# Shaping a nanobody against ParE

An aspartate sits among the hydrophobic side chains of a helix in ParE, a plasmid stabilization system protein from Sphingomonas. A binder covering this part of the target must accommodate both the charge and its oily surroundings.

Target sequence: MADLRWANLALADLDAIVRHHQASDPALGVELVERIVAAGAFLAQLPEAGPLTIRGRRKWRVPKTPYLLFYRVAPDHIRVLRVLHGARDLAGRQ

Starting nanobody: QVQLQESGGGLVQAGGSLRLSCAASGNEFSSFFMGWYRQAPGKEREFVAAITIGGTKAYADSVKGRFTISRDNAKNTVYLQMNSLKPEDTAVYYCASFASIYWGQGTQVTVSS

This is the structural model for those sequences.
């Protein structure tokens, strides 16, 4: 069992999701964040579930959303580094 | 370990106001995303309002313009100011942290006509 932690950039990514939906569908913005956090909690229980990428981090597609989690595994926690929309296809450029 | 404690519920007449508070302990208040949900008898829990550490706010359509969420980082507390209350706002209101998926015990709000 690992603790779940979020890098500052990942927290900013979550804020951007809420901000993006603020005028049109604020409940959807919150729902997306809830699904992303639930995916992070799942990964804390099974840290090596996401495949490794080139830079020693792992990625995970958040079910039923267009978002990807990029995270790193440490002995006592996982750290979500970024939350990026899959359509951006710019992995590593953020 | 995170603990969330709601307070400020009660009985109020329609058109009245209440201010709910959610005090957080541990490092939960440093979480980026805090919010309020409510659950009326026989209904599913529904989203009410959320706020990030950066001050971005989101509201359900049913409360927009009547409810205001805010936070006081010095007191590790999130507030929900509820104005122009209606009987359909009657529910148990729960504070939540989205970064660690924890819920408070809830505070009852009852709005009489």
């Amino acid at each position: 069992m690992a603790d779940l932690r979020w890098a500052n950039l990942a927290l900013a990514d979550l804020d951007a999701i809420v901000r993006h939906h603020q005028a049109s569908d604020p409940a959807l913005g919150v729902e997306l964040v809830e699904r992303i956090v639930a995916a992070g909690a799942f990964l804390a229980q099974l840290p090596e579930a996401g495949p490794l990428t080139i830079r020693g981090r792992r990625k995970w597609r958040v079910p039923k959303t267009p978002y990807l989690l990029f995270y790193r595994v440490a002995p006592d926690h996982i750290r979500v580094l970024r939350v990026l929309h899959g359509a951006r296809d710019l992995a590593g450029r953020q | 370990q995170v603990q969330l404690q709601e307070s400020g519920g009660g009985l109020v007449q329609a058109g009245g106001s209440l201010r709910l508070s959610c005090a957080a302990s541990g490092n939960e208040f440093s979480s980026f995303f805090m919010g309020w949900y409510r659950q009326a008898p026989g209904k599913e829990r529904e989203f009410v309002a959320a706020i990030t550490i950066g001050g971005t706010k989101a509201y359900a359509d049913s409360v927009k313009g009547r409810f205001t969420i805010s936070r006081d980082n010095a007191k590790n507390t999130v507030y929900l100011q509820m104005n122009s209350l209606k009987p359909e706002d009657t529910a148990v209101y729960y504070c939540a942290s989205f970064a660690s998926i924890y819920w408070g015990q809830g505070t009852q709000v009852t709005v009489s006509s």

Every structure and every effect on binding here is computed, by predicting the complex and scoring its interface, rather than measured. Numbering runs sequentially along each chain, not by an antibody scheme. Target residues are always identified as such; all others belong to the binder.

At the start, Thr52 and Thr56 in the binder's CDR2 loop hydrogen-bond to that aspartate, target Asp15. In CDR1, Phe32 rests against target Leu11 and Asp15, while Phe33 covers target Val18, Val30 and Val33. Phe98 and Ile101 in CDR3 meet target Val37, and framework residues Tyr37 and Phe47 also touch ParE.

## 1. Positions 33, 50 and 98

What happens when we change phenylalanine 33 to isoleucine, alanine 50 to aspartate and phenylalanine 98 to threonine?

Result: The mutant is inferior by the score, so the starting design stays. Its placement on ParE is too uncertain to show new contacts. Both rings originally lie on target valines, and Ala50 grazes target Val30. Removing the rings and adding a charge probably suits this nonpolar patch poorly.

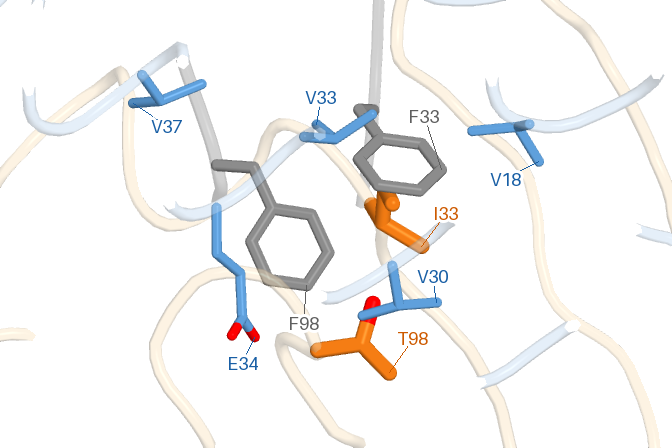
Phenylalanine 33 to isoleucine and phenylalanine 98 to threonine, old side chains gray and new ones orange, with target Val18, Val30, Val33 and Val37 in blue. In every panel, a dashed line is a polar contact in that particular model; the text follows the consensus of the predictions, so the two can differ.

## 2. Positions 50 and 56

How does the binder respond to alanine 50 to valine with threonine 56 to lysine?

Result: The pair is predicted to diminish binding and is dropped. Thr56 hydrogen-bonds to target Asp15 and Arg19 and nestles against target Val18 and Gln22. A long, positive lysine may fit badly beside that arginine, but no reliable complex emerges to support this.

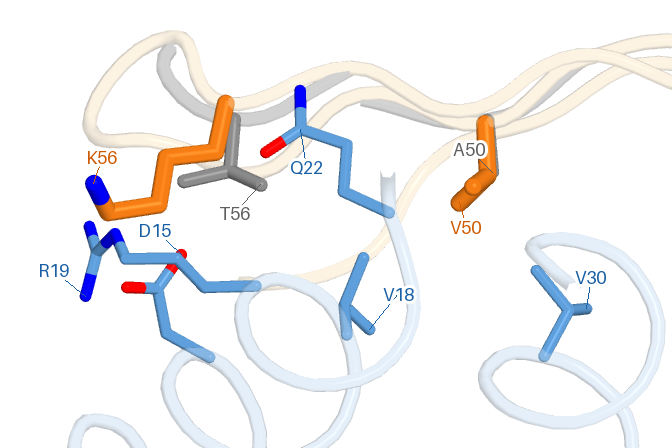
Threonine 56 to lysine and alanine 50 to valine, overlaid on the earlier pose, with target Asp15, Arg19 and Val30.

## 3. Position 98

What does phenylalanine 98 to leucine do alone?

Result: Predicted binding is essentially unchanged, and the substitution is not kept. The ring contacts target Val37, whereas leucine contacts target Val30, so one hydrophobic contact seems to stand in for another.

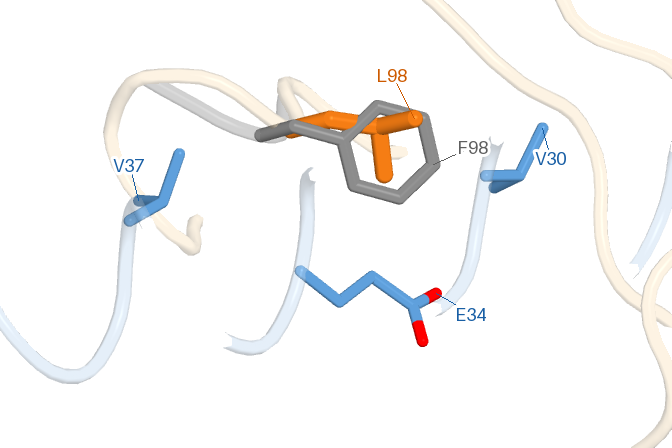
Phenylalanine 98 to leucine, with target Val30, Glu34 and Val37.

## 4. Positions 32, 50 and 52

What follows from phenylalanine 32 to arginine, alanine 50 to leucine and threonine 52 to isoleucine?

Result: By the score, this mutant is inferior to the start, which we retain. It cannot be placed on ParE with confidence. Losing the ring on target Leu11 or the hydroxyl that bonds to target Asp15 could matter, as could extra bulk at position 50.

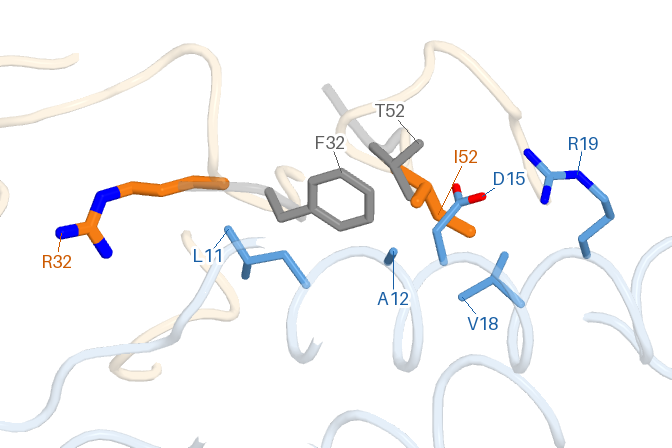
Phenylalanine 32 to arginine and threonine 52 to isoleucine, overlaid on the earlier pose, with target Leu11, Asp15 and Val18.

## 5. Position 54

What would you expect from glycine 54 to leucine, in CDR2?

Result: This substitution is predicted to boost binding greatly, giving the best design so far. Glycine makes no lasting contact, but leucine lies against target Asp15. Elsewhere, Phe29 gains contact with target Leu11, Phe47 with target Pro26 and Phe98 with target Val30. The added side chain plausibly helps seat the whole binding face.

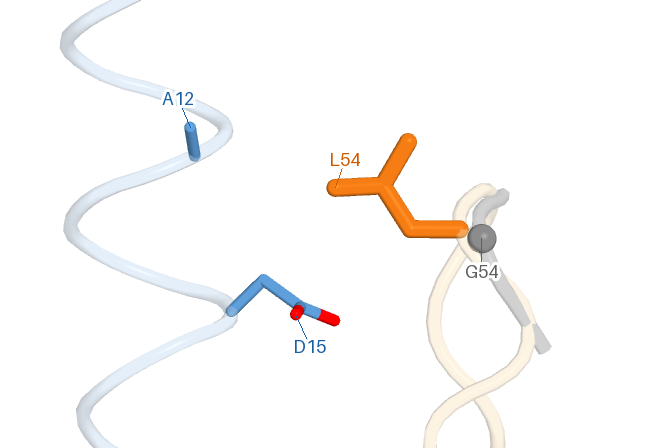
Glycine 54 to leucine, with target Ala12 and Asp15.

## 6. Position 29

With Leu54 in place, how does phenylalanine 29 to aspartate fare?

Result: The score is about level, so Phe29 stays. Its ring contacts target Trp6, Leu11 and Val37, while aspartate only brushes the target strand at Leu4, Arg5 and Trp6. The contacts do not explain why losing that packing costs so little.

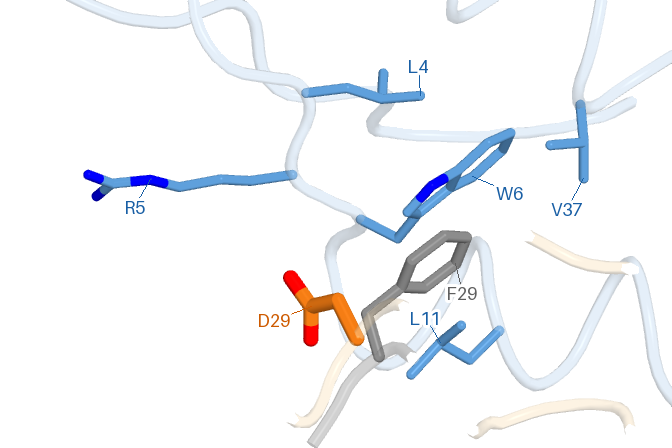
Phenylalanine 29 to aspartate, with target Arg5, Trp6, Leu11 and Val37.

## 7. Positions 29, 55 and 101

What if phenylalanine 29 to aspartate comes with glycine 55 to arginine and isoleucine 101 to leucine?

Result: The combination is superior by the score, and all three substitutions carry forward. Ile101 only skims target Ala38, but Leu101 settles against target Glu34, Val37 and Ala38. Asp29 rests on target Trp6, and Arg55 finds no consistent partner. Leucine's different branching may fit the helix more closely, although its effect is not isolated.

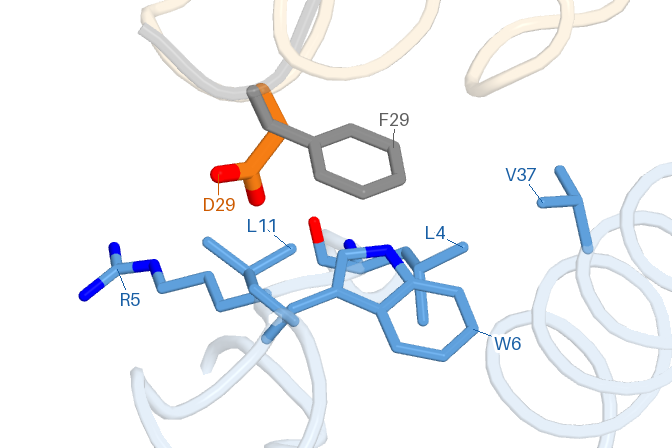
Phenylalanine 29 to aspartate, with target Leu4, Arg5, Trp6 and Leu11.

## 8. Positions 53 and 98

Where do isoleucine 53 to glycine and phenylalanine 98 to leucine take the design?

Result: Together they are predicted to boost binding, and both are kept. Position 53 has no stable contact before or after. Leu98 retains the ring's contact with target Glu34 but not with target Val30.

Farther away, Asp29 gains a salt bridge to target Arg5 and contact with target Leu11, while Phe32 shifts from target Leu14 to target Asp15. Phe33 and Phe47 each lose some packing. A flexible glycine might let the binder settle differently, but neither substitution can claim the gain alone.

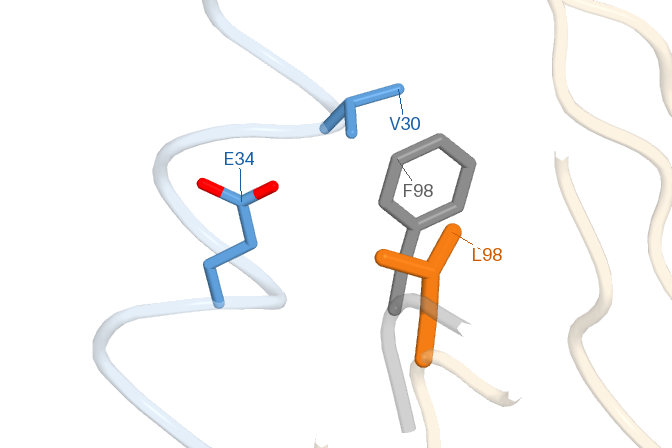
Phenylalanine 98 to leucine, with target Val30 and Glu34.

## 9. Positions 27 and 101

What comes of asparagine 27 to lysine plus leucine 101 to phenylalanine?

Result: This mutant is far inferior by the score and is discarded. Asn27 lightly touches target Asp3 and Arg5; lysine brings a positive charge near that same arginine. Phe101 keeps leucine's contacts with target Val37 and Ala38, while Asp29 loses target Leu11. Charge repulsion is a plausible cause, though the bulkier ring may contribute.

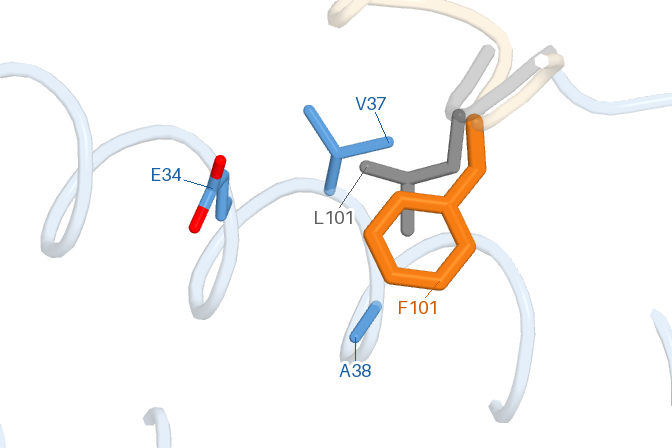
Leucine 101 to phenylalanine, with target Glu34, Val37 and Ala38.

## 10. Position 31

What is the effect of serine 31 to leucine, in CDR1?

Result: It is predicted to boost binding and joins the best design so far. Neither side chain touches ParE consistently. Asp29 actually loses contact with target Leu11, and Leu98 with target Glu34, so the contacts leave this gain unexplained.

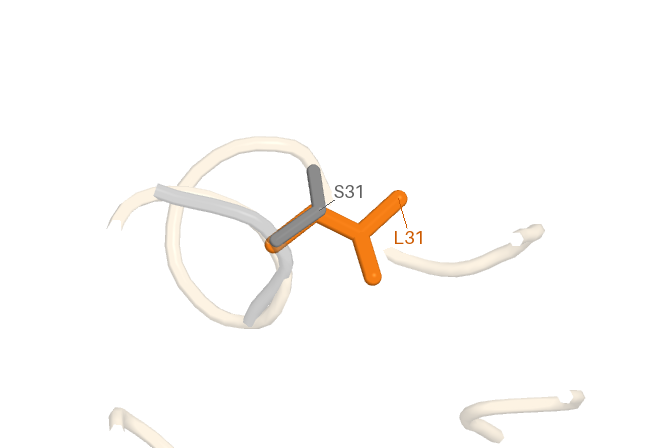
Serine 31 to leucine, with no target residue near enough to draw.

## 11. Positions 28, 29 and 57

How do glutamate 28 to serine, aspartate 29 to phenylalanine and lysine 57 to threonine act together?

Result: They are predicted to diminish binding, and none is kept. Phe29 lies against target Arg5 and Trp6 but lacks aspartate's salt bridge to the former and hydrogen bond to the latter's backbone. Position 28 still has no regular partner, and Thr57 preserves a backbone hydrogen bond with target Gln22. The lost polar bonds may outweigh new packing by Leu98 and Leu101.

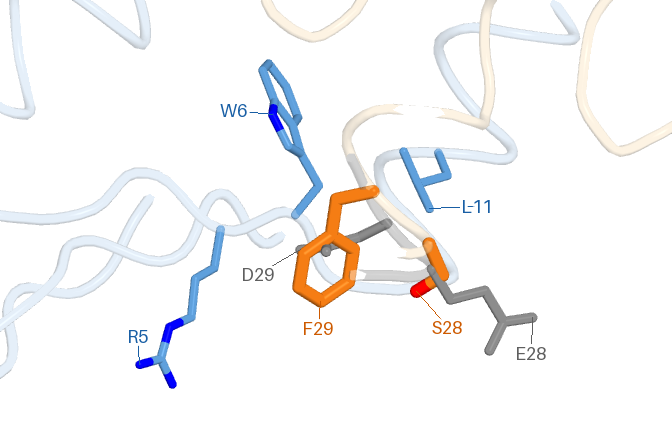
Aspartate 29 to phenylalanine and glutamate 28 to serine, with target Arg5, Trp6 and Leu11.

## 12. Positions 50, 58 and 101

What about alanine 50 to valine, alanine 58 to lysine and leucine 101 to aspartate?

Result: The mutant is inferior by the score, so we set it aside. Asp101 scarcely reaches target Val37, where leucine covers both it and target Ala38; a carboxylate is probably a poor match for these nonpolar residues. Val50 makes only glancing contacts. Lys58 meets target Val18, while Thr56 loses that contact and both Thr56 and Lys57 let go of target Gln22, suggesting crowding in CDR2.

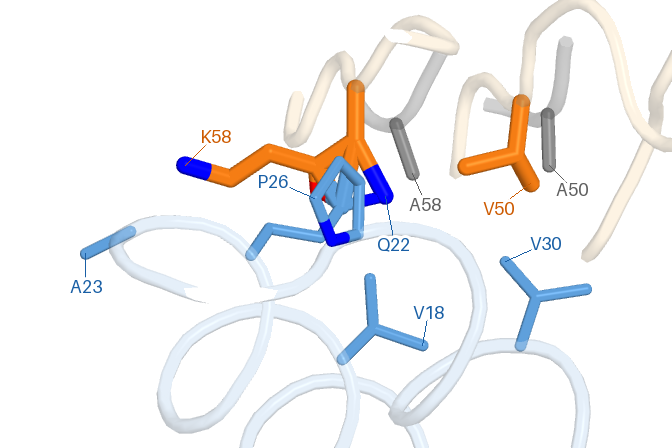
Alanine 58 to lysine and alanine 50 to valine, with target Val18, Gln22, Pro26 and Val30.

## 13. Position 32

How does the design take phenylalanine 32 to proline?

Result: Proline is predicted to diminish binding sharply, and Phe32 stays. The ring spans target Leu11 and Asp15, whereas proline reaches only the leucine. Asp29 also loses its packing against target Arg5 and its hydrogen bond to target Trp6. Proline restricts the backbone, so it may distort CDR1 as well as cover less surface.

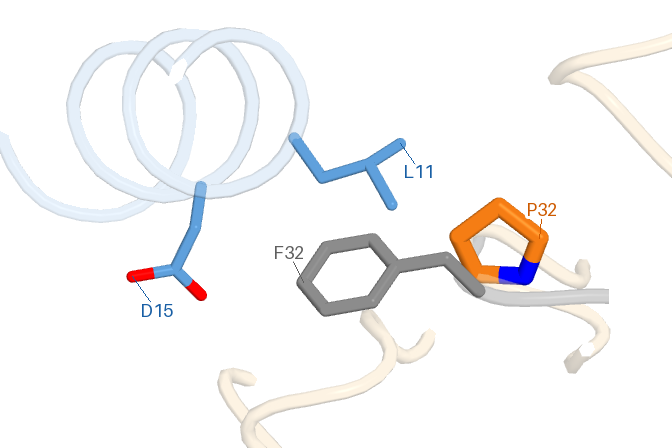
Phenylalanine 32 to proline, with target Leu11 and Asp15.

## 14. Positions 32 and 57

What would you predict for phenylalanine 32 to tyrosine with lysine 57 to serine?

Result: The score hardly moves, and the pair is not adopted. Tyrosine keeps both ring contacts and adds a hydrogen bond to target Asp15. Ser57 preserves the backbone bond with target Gln22, though Thr56 loses its packing there. The extra hydrogen bond may only repay the cost of taking the hydroxyl out of water.

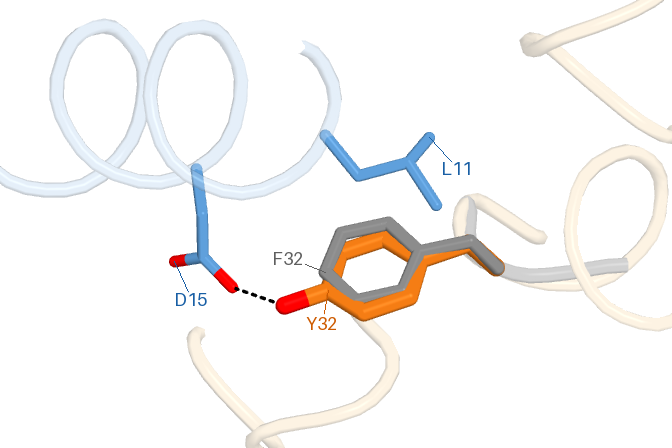
Phenylalanine 32 to tyrosine, with target Leu11 and Asp15.

## 15. Position 29

What does aspartate 29 to leucine do by itself?

Result: By the score, it is far inferior to the best design so far, which keeps Asp29. Leucine touches target Trp6 but forms neither the hydrogen bond to its backbone nor the salt bridge to target Arg5. Phe32 also loses target Asp15. Since the two side chains have similar shapes, the carboxylate appears to matter. Its neutral showing in mutant 6 comes in a design where those bonds are absent.

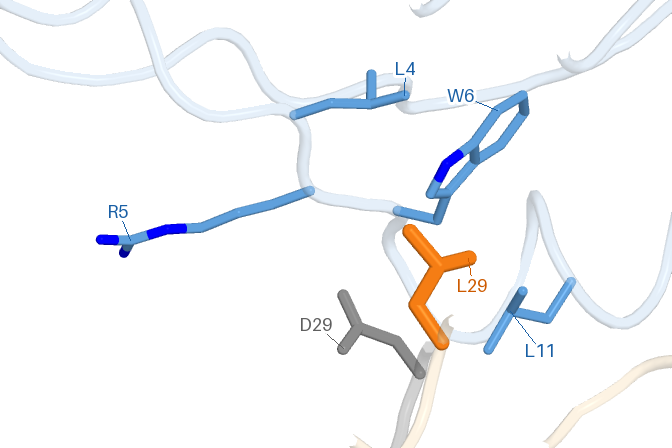
Aspartate 29 to leucine, with target Leu4, Arg5, Trp6 and Leu11.

## 16. Positions 57 and 99

How do lysine 57 to glutamine and alanine 99 to phenylalanine turn out?

Result: The pair is predicted to diminish binding and is left behind. Ala99 makes a backbone hydrogen bond with target Trp6; Phe99 instead presses against target Trp6, Leu11, Leu14 and Val37. Gln57 keeps the bond to target Gln22, but Asp29 loses its salt bridge and Phe32 loses target Asp15. The new ring may win its contacts by displacing CDR1.

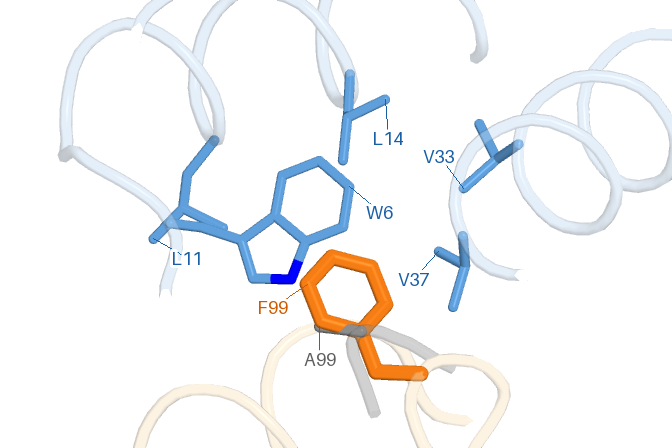
Alanine 99 to phenylalanine, with target Trp6, Leu11, Leu14 and Val37.

## 17. Positions 32 and 99

What happens with phenylalanine 32 to glutamate and alanine 99 to tyrosine?

Result: This mutant is far inferior by the score and is not kept. Glu32 holds neither of the ring's contacts, perhaps because target Asp15 repels it. Tyr99 trades alanine's backbone bond for packing against target Leu11, Leu14 and Val33. Asp29 loses its bonds to target Arg5 and Trp6, so a large residue at 99 again coincides with disruption in CDR1, though either substitution could be responsible.

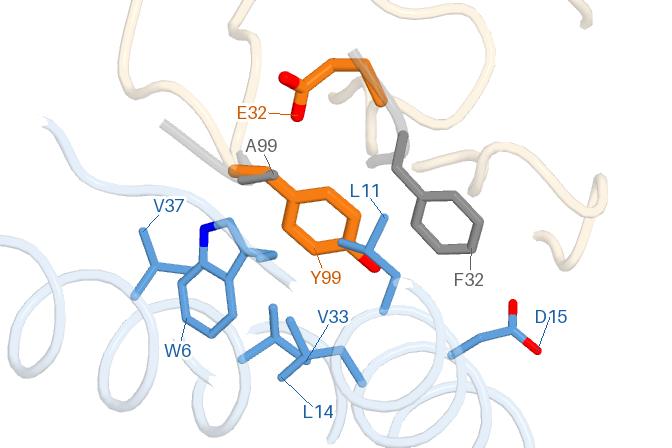
Alanine 99 to tyrosine and phenylalanine 32 to glutamate, with target Trp6, Leu11, Leu14, Asp15 and Val33.

## The design and its target

The overall best is mutant 10, far superior to the start by the score and with a confidently predicted interface. Its new residues are Asp29, Leu31, Gly53, Leu54, Arg55, Leu98 and Leu101.

Final sequence: QVQLQESGGGLVQAGGSLRLSCAASGNEDSLFFMGWYRQAPGKEREFVAAITGLRTKAYADSVKGRFTISRDNAKNTVYLQMNSLKPEDTAVYYCASLASLYWGQGTQVTVSS

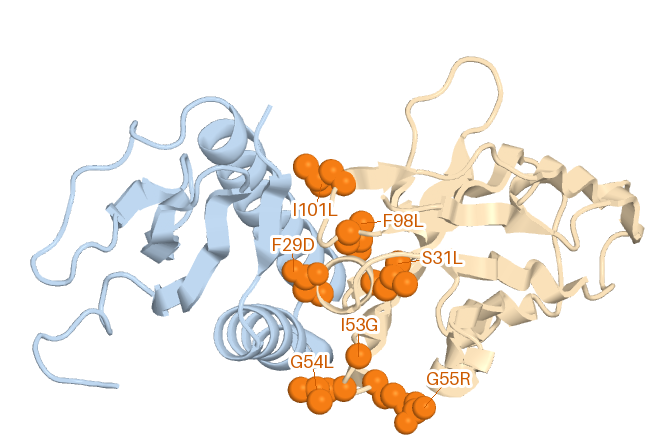
The final complex, with the target pale blue, the binder pale orange and side chains that differ from the start as orange spheres.

Around target Asp15, the predictions favor a mix of hydrogen bonds and nonpolar cover: threonines at 52 and 56, leucine at 54 and an aromatic ring at 32. At the target strand they favor aspartate at 29, provided it reaches target Arg5 and the backbone of target Trp6, with a small alanine at 99.

Along the target's valine-rich surface, they favor hydrophobic Phe33, Phe47 and Leu101, with Tyr37 hydrogen-bonding to target Glu34. Position 57 keeps its backbone bond with every side chain tried there, and Leu31 is favored for reasons the contacts do not reveal.

The predictions argue most directly against proline at 32 and leucine at 29. With less certainty, because these substitutions come in groups, they discourage charges at 32 and 101, lysine at 27, 56 or 58, larger residues at 50 and aromatic rings at 99.